# Refining an antibody against a DUF5659 domain-containing protein

The surface covered by this antibody lay on a DUF5659 domain-containing protein from Methylotenera sp. It comprised strands bearing both charged and nonpolar side chains, flanked by the N-terminus and a helix near the C-terminus.

Target sequence: MIQEYRTTDIVLAAYLRLNECAMLDIEKVGARGTFVFGNVNDDLVTAYDLGRASVEPVAFNNMIRQLTTSVRRIEQQ

Starting antibody Fv: VH: EVQLVESGGGLVQPKGSLKLSCAASGFTFKSDYMNWVRQAPGKGLEWVARIESEKYSGVTYYADSVKDRFTISRDDSQSMLYLQMNNLKTEDTAMYYCVRGRMEYWGQGTSVTVSS VL: DIQMTQSPASLSASVGETVTITCRASGNIDGILAWFQQKQGKSPQLLVYNAGILMDGVPSRFSGSGSGTQYSLKINSLQPEDFGSYYCQHSQSGSYTFGGGTKLEIK

A model of the two together, with the target as the first chain:
């Protein structure tokens, strides 16, 4: 069974993507996207919430741009 | 064991109406979102509609081909999913599947034929 | 709106062969792609999600790959039970789009 984790925090979403979490959907309400992940490792979210997450800076910047572009591409309802 | 059992299919004339039902068991129905997916005879799969769980306010989504004609709904107390189909067209002829979540579990389908 | 183009539409192969089915998206889908198998007369079954993650119980001879706009499902060493139709699927903002399907037939 695929357990879903949803967040509107693009920083967290980019971090989860860089740690190979499966992104299942991007759901847009207005201009803001909700990122839907499957079977997220809770340790990653805990590390993020505690300020202990780390990323490679260039990969992170590229991921933010990719996610931002993907949200903008989705037509608003 | 997860089970999804569709019913309510049949023969109906164009511009008619039909309501499909799906009885769900073996999981916590109210916690999951649900879909209808259809397949015209000899054709591919087409997603029809989705309804979220109560946690996400029961938000509904529809394919453009059925928008404003079909209504997806659920009754969490009875673990039932519904599809109200109005103003039916011959191109709505298909097997209709009840589908759980990210489409991990599919029912056996119920057949709808729209013909004069 | 993202459209999914699946190829080939039909494919004949022998048991033991390796086949590849492709799915092309009209725009970047960020790896949000699933593969389904439908055997004749049966309901579809989810094989792969997130482009490459196999569902539990799916044989390792199946593999999914791809990124951006182009994705593949590879089936190594075909078995008799692998014949049927295959569909790719993308989801965007709560909606789903299936590819047109590939019918895999025994040669």
């Amino acid at each position: 069974m695929i357990q879903e984790y949803r967040t509107t925090d693009i920083v967290l979403a980019a971090y989860l993507r860089l740690n190979e979490c499966a992104m299942l959907d991007i759901e847009k309400v207005g201009a803001r996207g909700t990122f839907v992940f499957g079977n997220v490792n809770d340790d990653l979210v805990t590390a993020y919430d505690l300020g202990r997450a780390s990323v490679e800076p260039v990969a992170f910047n590229n991921m933010i741009r990719q996610l931002t572009t993907s949200v903008r591409r989705i037509e608003q309802q | 064991e997860v089970q999804l059992v569709e019913s309510g299919g049949g023969l109906v004339q164009p511009k008619g109406s039909l309501k499909l039902s799906c009885a769900a068991s073996g999981f916590t129905f109210k916690s999951d979102y649900m879909n209808w997916v259809r397949q015209a005879p000899g054709k591919g799969l087409e997603w029809v509609a989705r309804i979220e769980s109560e946690k996400y306010s029961g938000v509904t989504y529809y394919a453009d081909s059925v928008k404003d004609r079909f209504t997806i709904s659920r009754d969490d107390s009875q673990s039932m999913l519904y599809l109200q189909m109005n103003n039916l067209k011959t191109e709505d002829t298909a097997m209709y599947y009840c589908v759980r979540g990210r489409m991990e579990y599919w029912g056996q389908g119920t057949s709808v034929t729209v013909s004069s | 709106d993202i459209q999914m183009t699946q190829s080939p539409a039909s494919l004949s192969a022998s048991v033991g062969e390796t086949v590849t089915i492709t799915c092309r998206a009209s725009g970047n889908i960020d790896g949000i792609l699933a593969w389904f198998q439908q055997k004749q007369g049966k309901s579809p079954q989810l094989l792969v999600y997130n482009a490459g993650i196999l569902m539990d119980g799916v044989p390792s001879r199946f593999s999914g790959s791809g990124s951006g706009t182009q994705y593949s499902l590879k089936i190594n060493s075909l078995q008799p039970e692998d014949f049927g139709s295959y569909y790719c699927q993308h989801s965007q903002s709560g909606s789903y789009t299936f590819g047109g399907g590939t019918k895999l037939e025994i040669k």

All structures here were computed, so every effect on binding is a prediction, not a measurement. Antibody residues are marked HC (heavy chain) or LC (light chain), and unmarked residues belong to the target. Numbering is sequential along each chain. A script chose the replacements, building each candidate from the best design so far.

## Candidate 1

HC tyrosine 56 to phenylalanine was paired with LC serine 91 to threonine. All told, the candidate was predicted to bind about as well as the starting design, which was retained. HC Phe56, in CDR-H2, still rested against Arg6 without the hydroxyl. In CDR-L3, LC Thr91 traded a hydrogen bond to the Leu24 backbone for packing against Asp25.

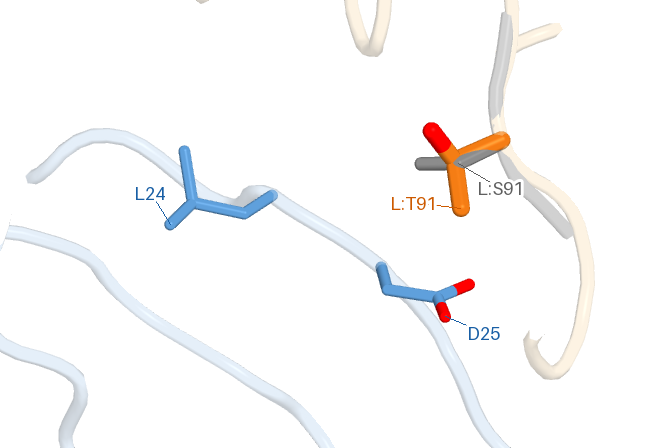
LC serine 91 to threonine beside Leu24 and Asp25, with the old side chain gray, the new one orange and target residues blue. In every panel, a dashed line is a polar contact in that particular model; a bond that most other predictions lack is treated as absent in the text.

## Candidate 2

The replacements were HC tyrosine 33 to methionine, HC tyrosine 56 to proline, LC tyrosine 49 to asparagine and LC glycine 94 to asparagine. Predicted affinity stood far below that of the starting design. The lost rings had covered Glu4, Arg6, Ile2 and Leu24. The complex could not be modelled reliably, and no single replacement could be blamed.

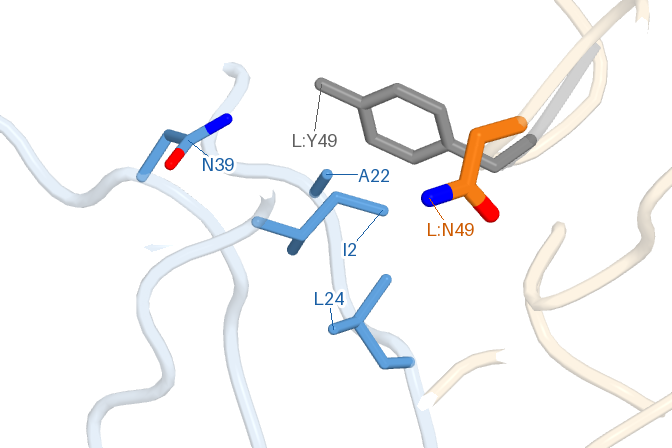
LC tyrosine 49 to asparagine, overlaid on the earlier pose near Ile2, Leu24 and Asn39.

## Candidate 3

With HC arginine 50 to glutamate, the antibody's predicted hold loosened greatly. This CDR-H2 arginine had formed a salt bridge with Glu27, despite lying near Arg6. Glutamate found no lasting partner, and hydrogen bonds from HC Glu104 to Ile2 and LC Gly94 to Asp25 disappeared. A negative charge probably suited the acidic strand poorly.

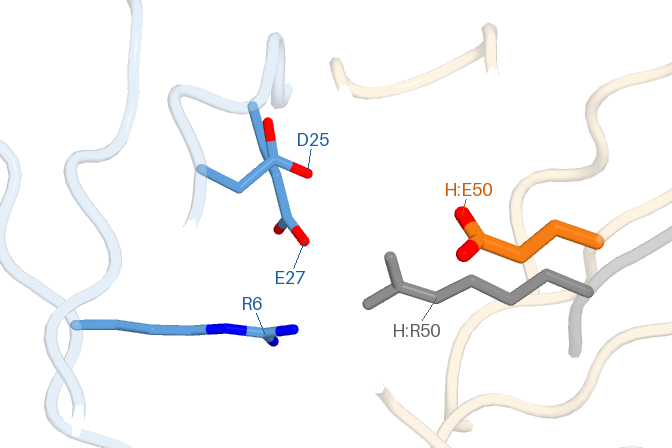
HC arginine 50 to glutamate, with Arg6, Asp25 and Glu27.

## Candidate 4

The candidate carrying HC tyrosine 56 to aspartate and LC isoleucine 32 to leucine was predicted to engage the target far less strongly than the starting design. HC Asp56 only grazed Arg6, despite their opposite charges, while LC Leu32 in CDR-L1 still lay against Met23, Leu24 and Asp25. Lost ring packing was a plausible cause, although leucine's different shape could also have mattered.

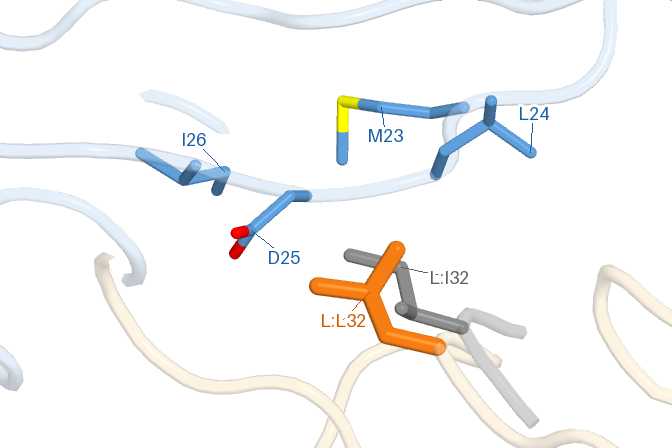
LC isoleucine 32 to leucine, with Met23, Leu24 and Asp25.

## Candidate 5

LC aspartate 30 to tryptophan, LC tyrosine 49 to valine, LC asparagine 50 to tryptophan and LC glycine 94 to arginine came together. In predicted binding, they were a large step backward. No dependable pose emerged. Bulky side chains may have crowded the surface around Ala22, Asp25 and Ser70, while valine offered less cover for Ile2.

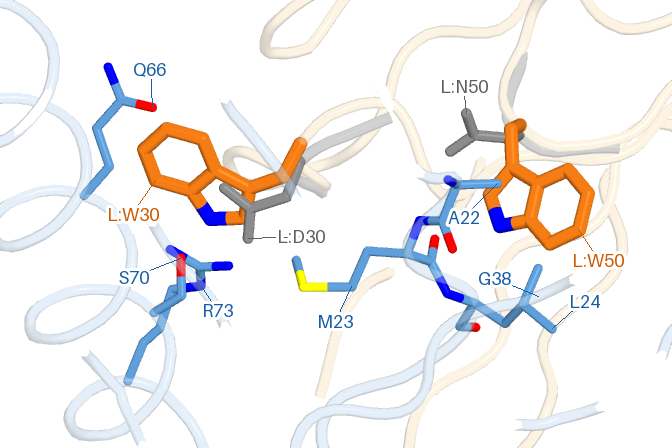
LC aspartate 30 to tryptophan and LC asparagine 50 to tryptophan, overlaid on the earlier pose near Ala22, Ser70 and Arg73.

## Candidate 6

The LC serine 93 to asparagine candidate was, all told, predicted to bind more strongly, and it became the best design so far. Asparagine preserved the hydrogen bonds to Asp25 and to the backbones of Ile26 and Lys28, and its larger side chain also reached Ile74. The gain probably came from adding packing while leaving the pairing with the strand intact. HC Arg102 also no longer lay close to the like-charged Arg6.

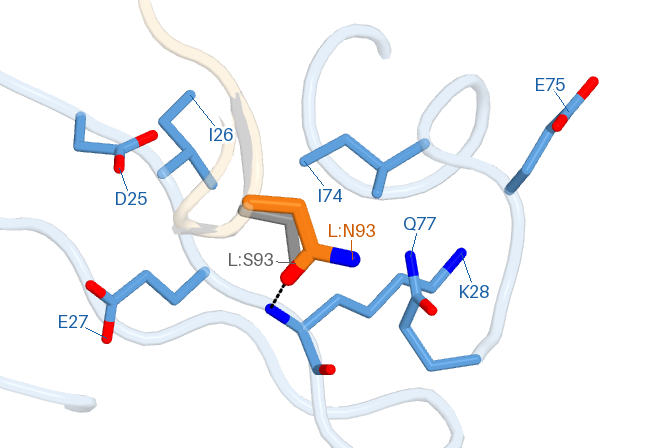
LC serine 93 to asparagine, with Asp25, Ile26, Lys28 and Ile74.

## Candidate 7

After HC tyrosine 56 to valine and LC tyrosine 49 to histidine, computed affinity stood below that of the best design so far. HC Val56 lost touch with Arg6. In the framework, LC His49 kept Ile2 but gave up Ala22, Leu24 and the hydrogen bond to Asn39. Both smaller side chains apparently lacked tyrosine's reach.

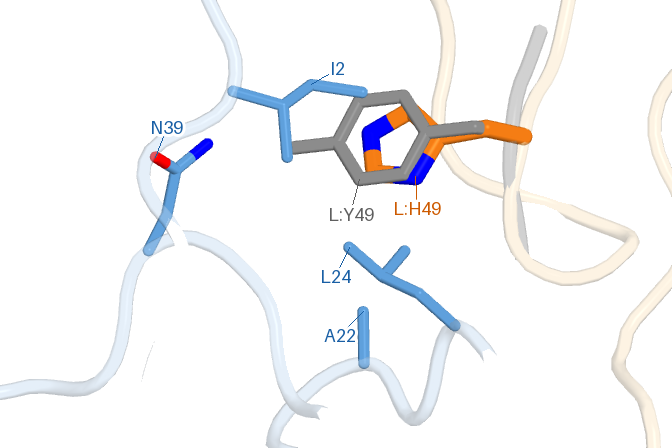
LC tyrosine 49 to histidine, with Ile2, Ala22, Leu24 and Asn39.

## Candidate 8

With LC asparagine 28 to glutamine, LC tyrosine 49 to glutamine, LC methionine 55 to tyrosine and LC serine 91 to asparagine, the modelled hold loosened sharply. LC Gln49 merely brushed Ile2, and neither LC Tyr55 nor HC Glu104 held it. LC Gln28 lost a backbone hydrogen bond to Arg73, whereas LC Asn91 still bonded to Leu24. Uncovering the nonpolar Ile2 likely contributed.

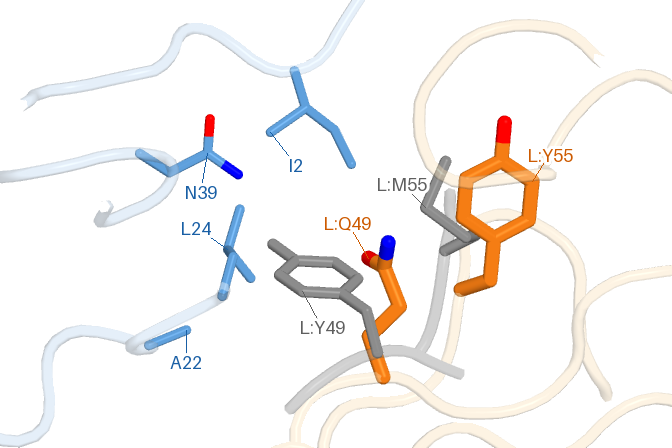
LC tyrosine 49 to glutamine and LC methionine 55 to tyrosine, with Ile2, Leu24 and Asn39.

## Candidate 9

This candidate combined HC arginine 50 to asparagine, HC tyrosine 56 to leucine, HC tyrosine 105 to glutamine and LC glycine 94 to serine. It was predicted to engage the target far less strongly than the best design so far. Its placement was uncertain, but removing the arginine that paired with Asp25 and Glu27 was one possible cause.

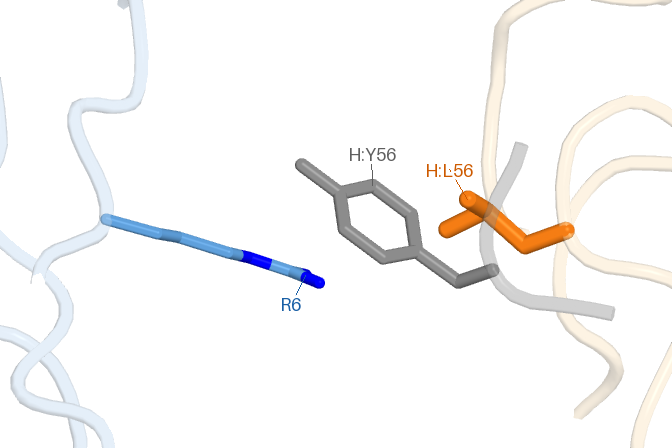
HC tyrosine 56 to leucine, overlaid on the earlier pose near Arg6.

## Candidate 10

LC aspartate 30 to leucine with LC glutamine 92 to glutamate was an improvement in predicted binding, and both were carried forward. LC Asp30 had bonded to Ser70 and Arg73 on the helix. Leucine instead nestled against Met23 and Gln66, its backbone hydrogen-bonding to Arg17. LC Glu92 took over the Arg73 salt bridge while staying against Ile74. The pair seemed to relocate a charge and add nonpolar packing, though neither was tested alone.

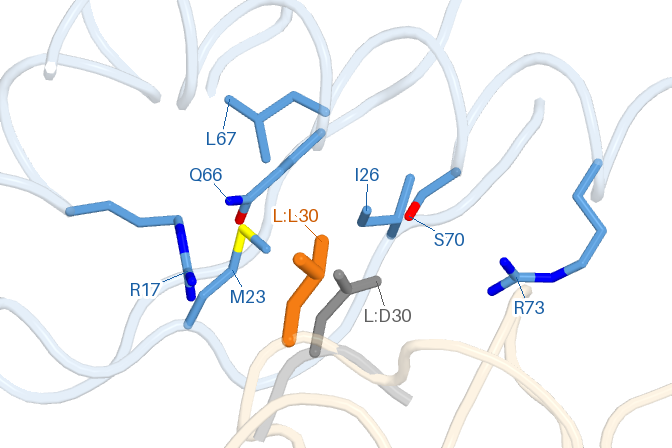
LC aspartate 30 to leucine, with Arg17, Met23, Gln66 and Arg73.

## Candidate 11

HC glutamate 52 to isoleucine accompanied LC glutamate 92 to leucine. Overall, the candidate was expected to bind more weakly. HC Ile52 lost the salt bridge to Arg6, and LC Leu92 lost that to Arg73 while still touching Ile74. Either missing charge could have contributed.

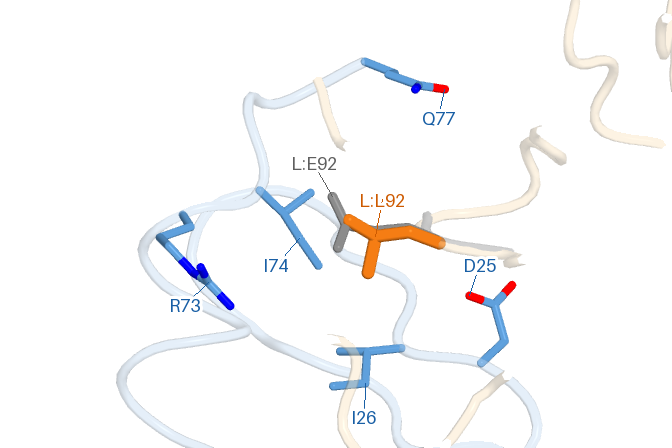
LC glutamate 92 to leucine, with Asp25, Arg73 and Ile74.

## Candidate 12

The replacements were HC tyrosine 33 to alanine, HC glutamate 52 to glutamine, LC serine 91 to threonine and LC glycine 94 to alanine. Predicted affinity stood above that of the best design so far, and all four were kept.

LC Ala94 retained its backbone hydrogen bond to Asp25 and added packing against Glu27, while LC Thr91 left Leu24 for Asp25. HC Ala33 released Glu4, and HC Gln52 gave up the Arg6 salt bridge. HC Arg50 switched from Asp25 and Glu27 to Glu4, perhaps using space vacated by the ring. The gain could not be assigned to one change.

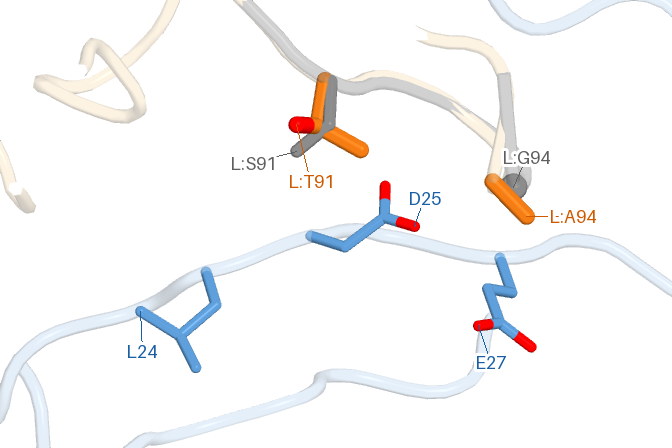
LC glycine 94 to alanine and LC serine 91 to threonine, with Leu24, Asp25 and Glu27.

## Candidate 13

With HC glutamate 104 to proline, HC tyrosine 105 to isoleucine, LC leucine 30 to glutamate and LC asparagine 93 to glutamine, the predicted hold loosened greatly. The original HC residues, in CDR-H3, had held Met1 and Ile2, and the LC residues had met Met23 and the acidic strand. Without a trustworthy pose, the damage could not be located.

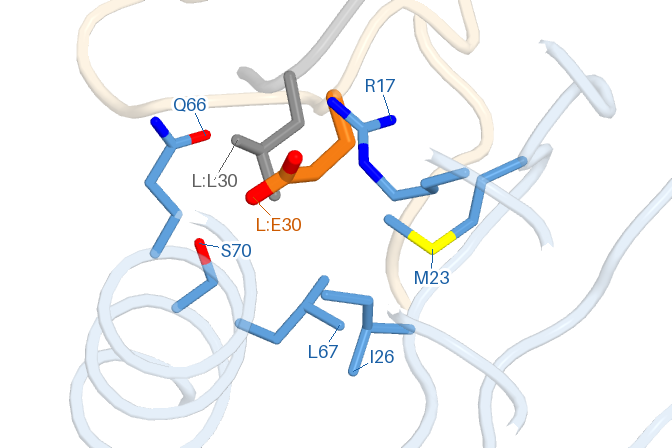
LC leucine 30 to glutamate, overlaid on the earlier pose near Arg17, Met23 and Gln66.

## Candidate 14

The LC threonine 91 to serine candidate was computed to engage the target about as strongly as the best design so far, so threonine stayed. Serine recovered the Leu24 backbone hydrogen bond in place of packing against Asp25, and HC Arg50 lost its bridge to Glu4. This reversal suggested that threonine had contributed little to candidate 12.

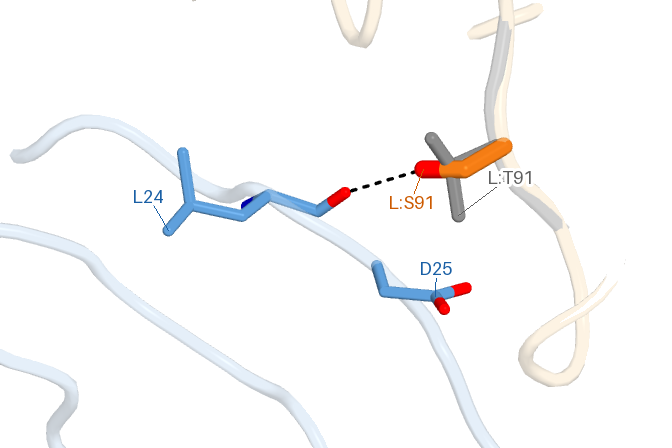
LC threonine 91 to serine, with Leu24 and Asp25.

## Candidate 15

HC glutamine 52 to tyrosine was a step backward in predicted binding. Glutamine had scarcely reached Arg6 and Glu27, whereas tyrosine lay against Glu27 and hydrogen-bonded to it. Elsewhere, LC Glu92 gained a hydrogen bond to Gln77 and LC Asn93 lost its bond to Glu75. These contacts did not readily explain the decline.

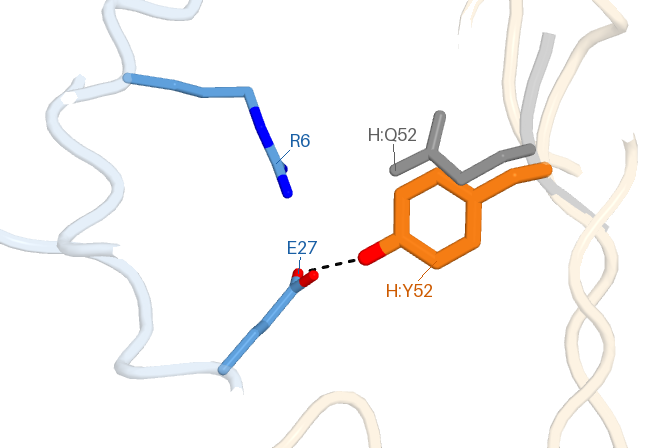
HC glutamine 52 to tyrosine, with Arg6 and Glu27.

## Candidate 16

HC tyrosine 56 to leucine was joined by LC glutamate 92 to tyrosine. Taken together, they were predicted to weaken binding greatly. No reliable arrangement was found, but the candidate lacked both the ring against Arg6 and the charge facing Arg73, either of which may have mattered.

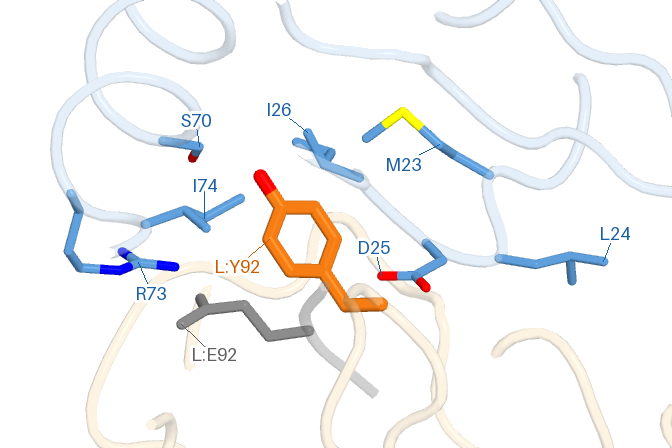
LC glutamate 92 to tyrosine, overlaid on the earlier pose near Asp25, Arg73 and Ile74.

## Candidate 17

After HC arginine 100 to lysine, LC isoleucine 32 to valine, LC asparagine 50 to tyrosine and LC asparagine 93 to histidine, computed affinity stood far below that of the best design so far. The original residues had touched Met1 and much of the stretch from Ala22 to Lys28. Altered shapes may have spoiled that fit, but the model was too uncertain to show how.

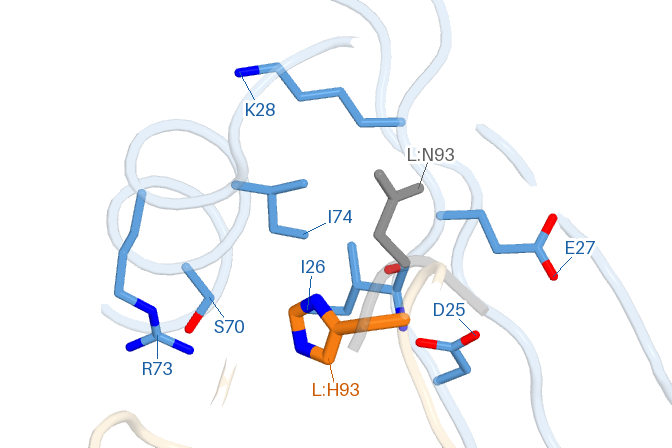
LC asparagine 93 to histidine, overlaid on the earlier pose near Asp25, Ile26, Lys28 and Ile74.

## The resulting design

Candidate 12 was the best overall, with a confidently modelled interface and far stronger predicted binding than the start. Its new residues were HC Ala33, HC Gln52, LC Leu30, LC Thr91, LC Glu92, LC Asn93 and LC Ala94.

Final antibody Fv: VH: EVQLVESGGGLVQPKGSLKLSCAASGFTFKSDAMNWVRQAPGKGLEWVARIQSEKYSGVTYYADSVKDRFTISRDDSQSMLYLQMNNLKTEDTAMYYCVRGRMEYWGQGTSVTVSS VL: DIQMTQSPASLSASVGETVTITCRASGNILGILAWFQQKQGKSPQLLVYNAGILMDGVPSRFSGSGSGTQYSLKINSLQPEDFGSYYCQHTENASYTFGGGTKLEIK

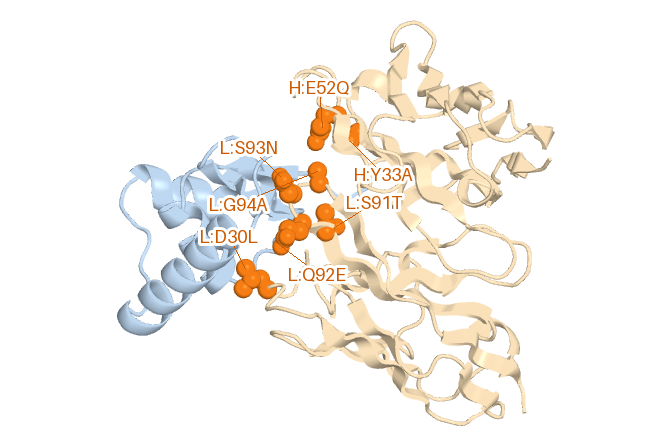
The final complex, with the target pale blue, the antibody pale orange and side chains that differ from the start as orange spheres.

## What the predictions favored

The predictions favored a CDR-L3 hydrogen-bonded along the strand from Asp25 to Lys28, with LC Asn93 reaching Ile74 and small residues at LC 91 and LC 94. Nearby, they favored nonpolar LC Leu30 and LC Ile32 over Met23, and acidic LC Glu92 facing Arg73. The positive HC Arg50 and HC Arg102 complemented the acidic surface around Glu4 and Asp25. Aromatic LC Tyr49 covered Ile2 and Leu24, HC Glu104 held the N-terminal segment, and either tyrosine or phenylalanine at HC 56 suited Arg6.

The clearest things to avoid were glutamate at HC 50 and tyrosine at HC 52, each tested alone. Every candidate that replaced LC Tyr49 or removed the aromatic ring at HC 56 also had weaker predicted binding, although those replacements always came with others.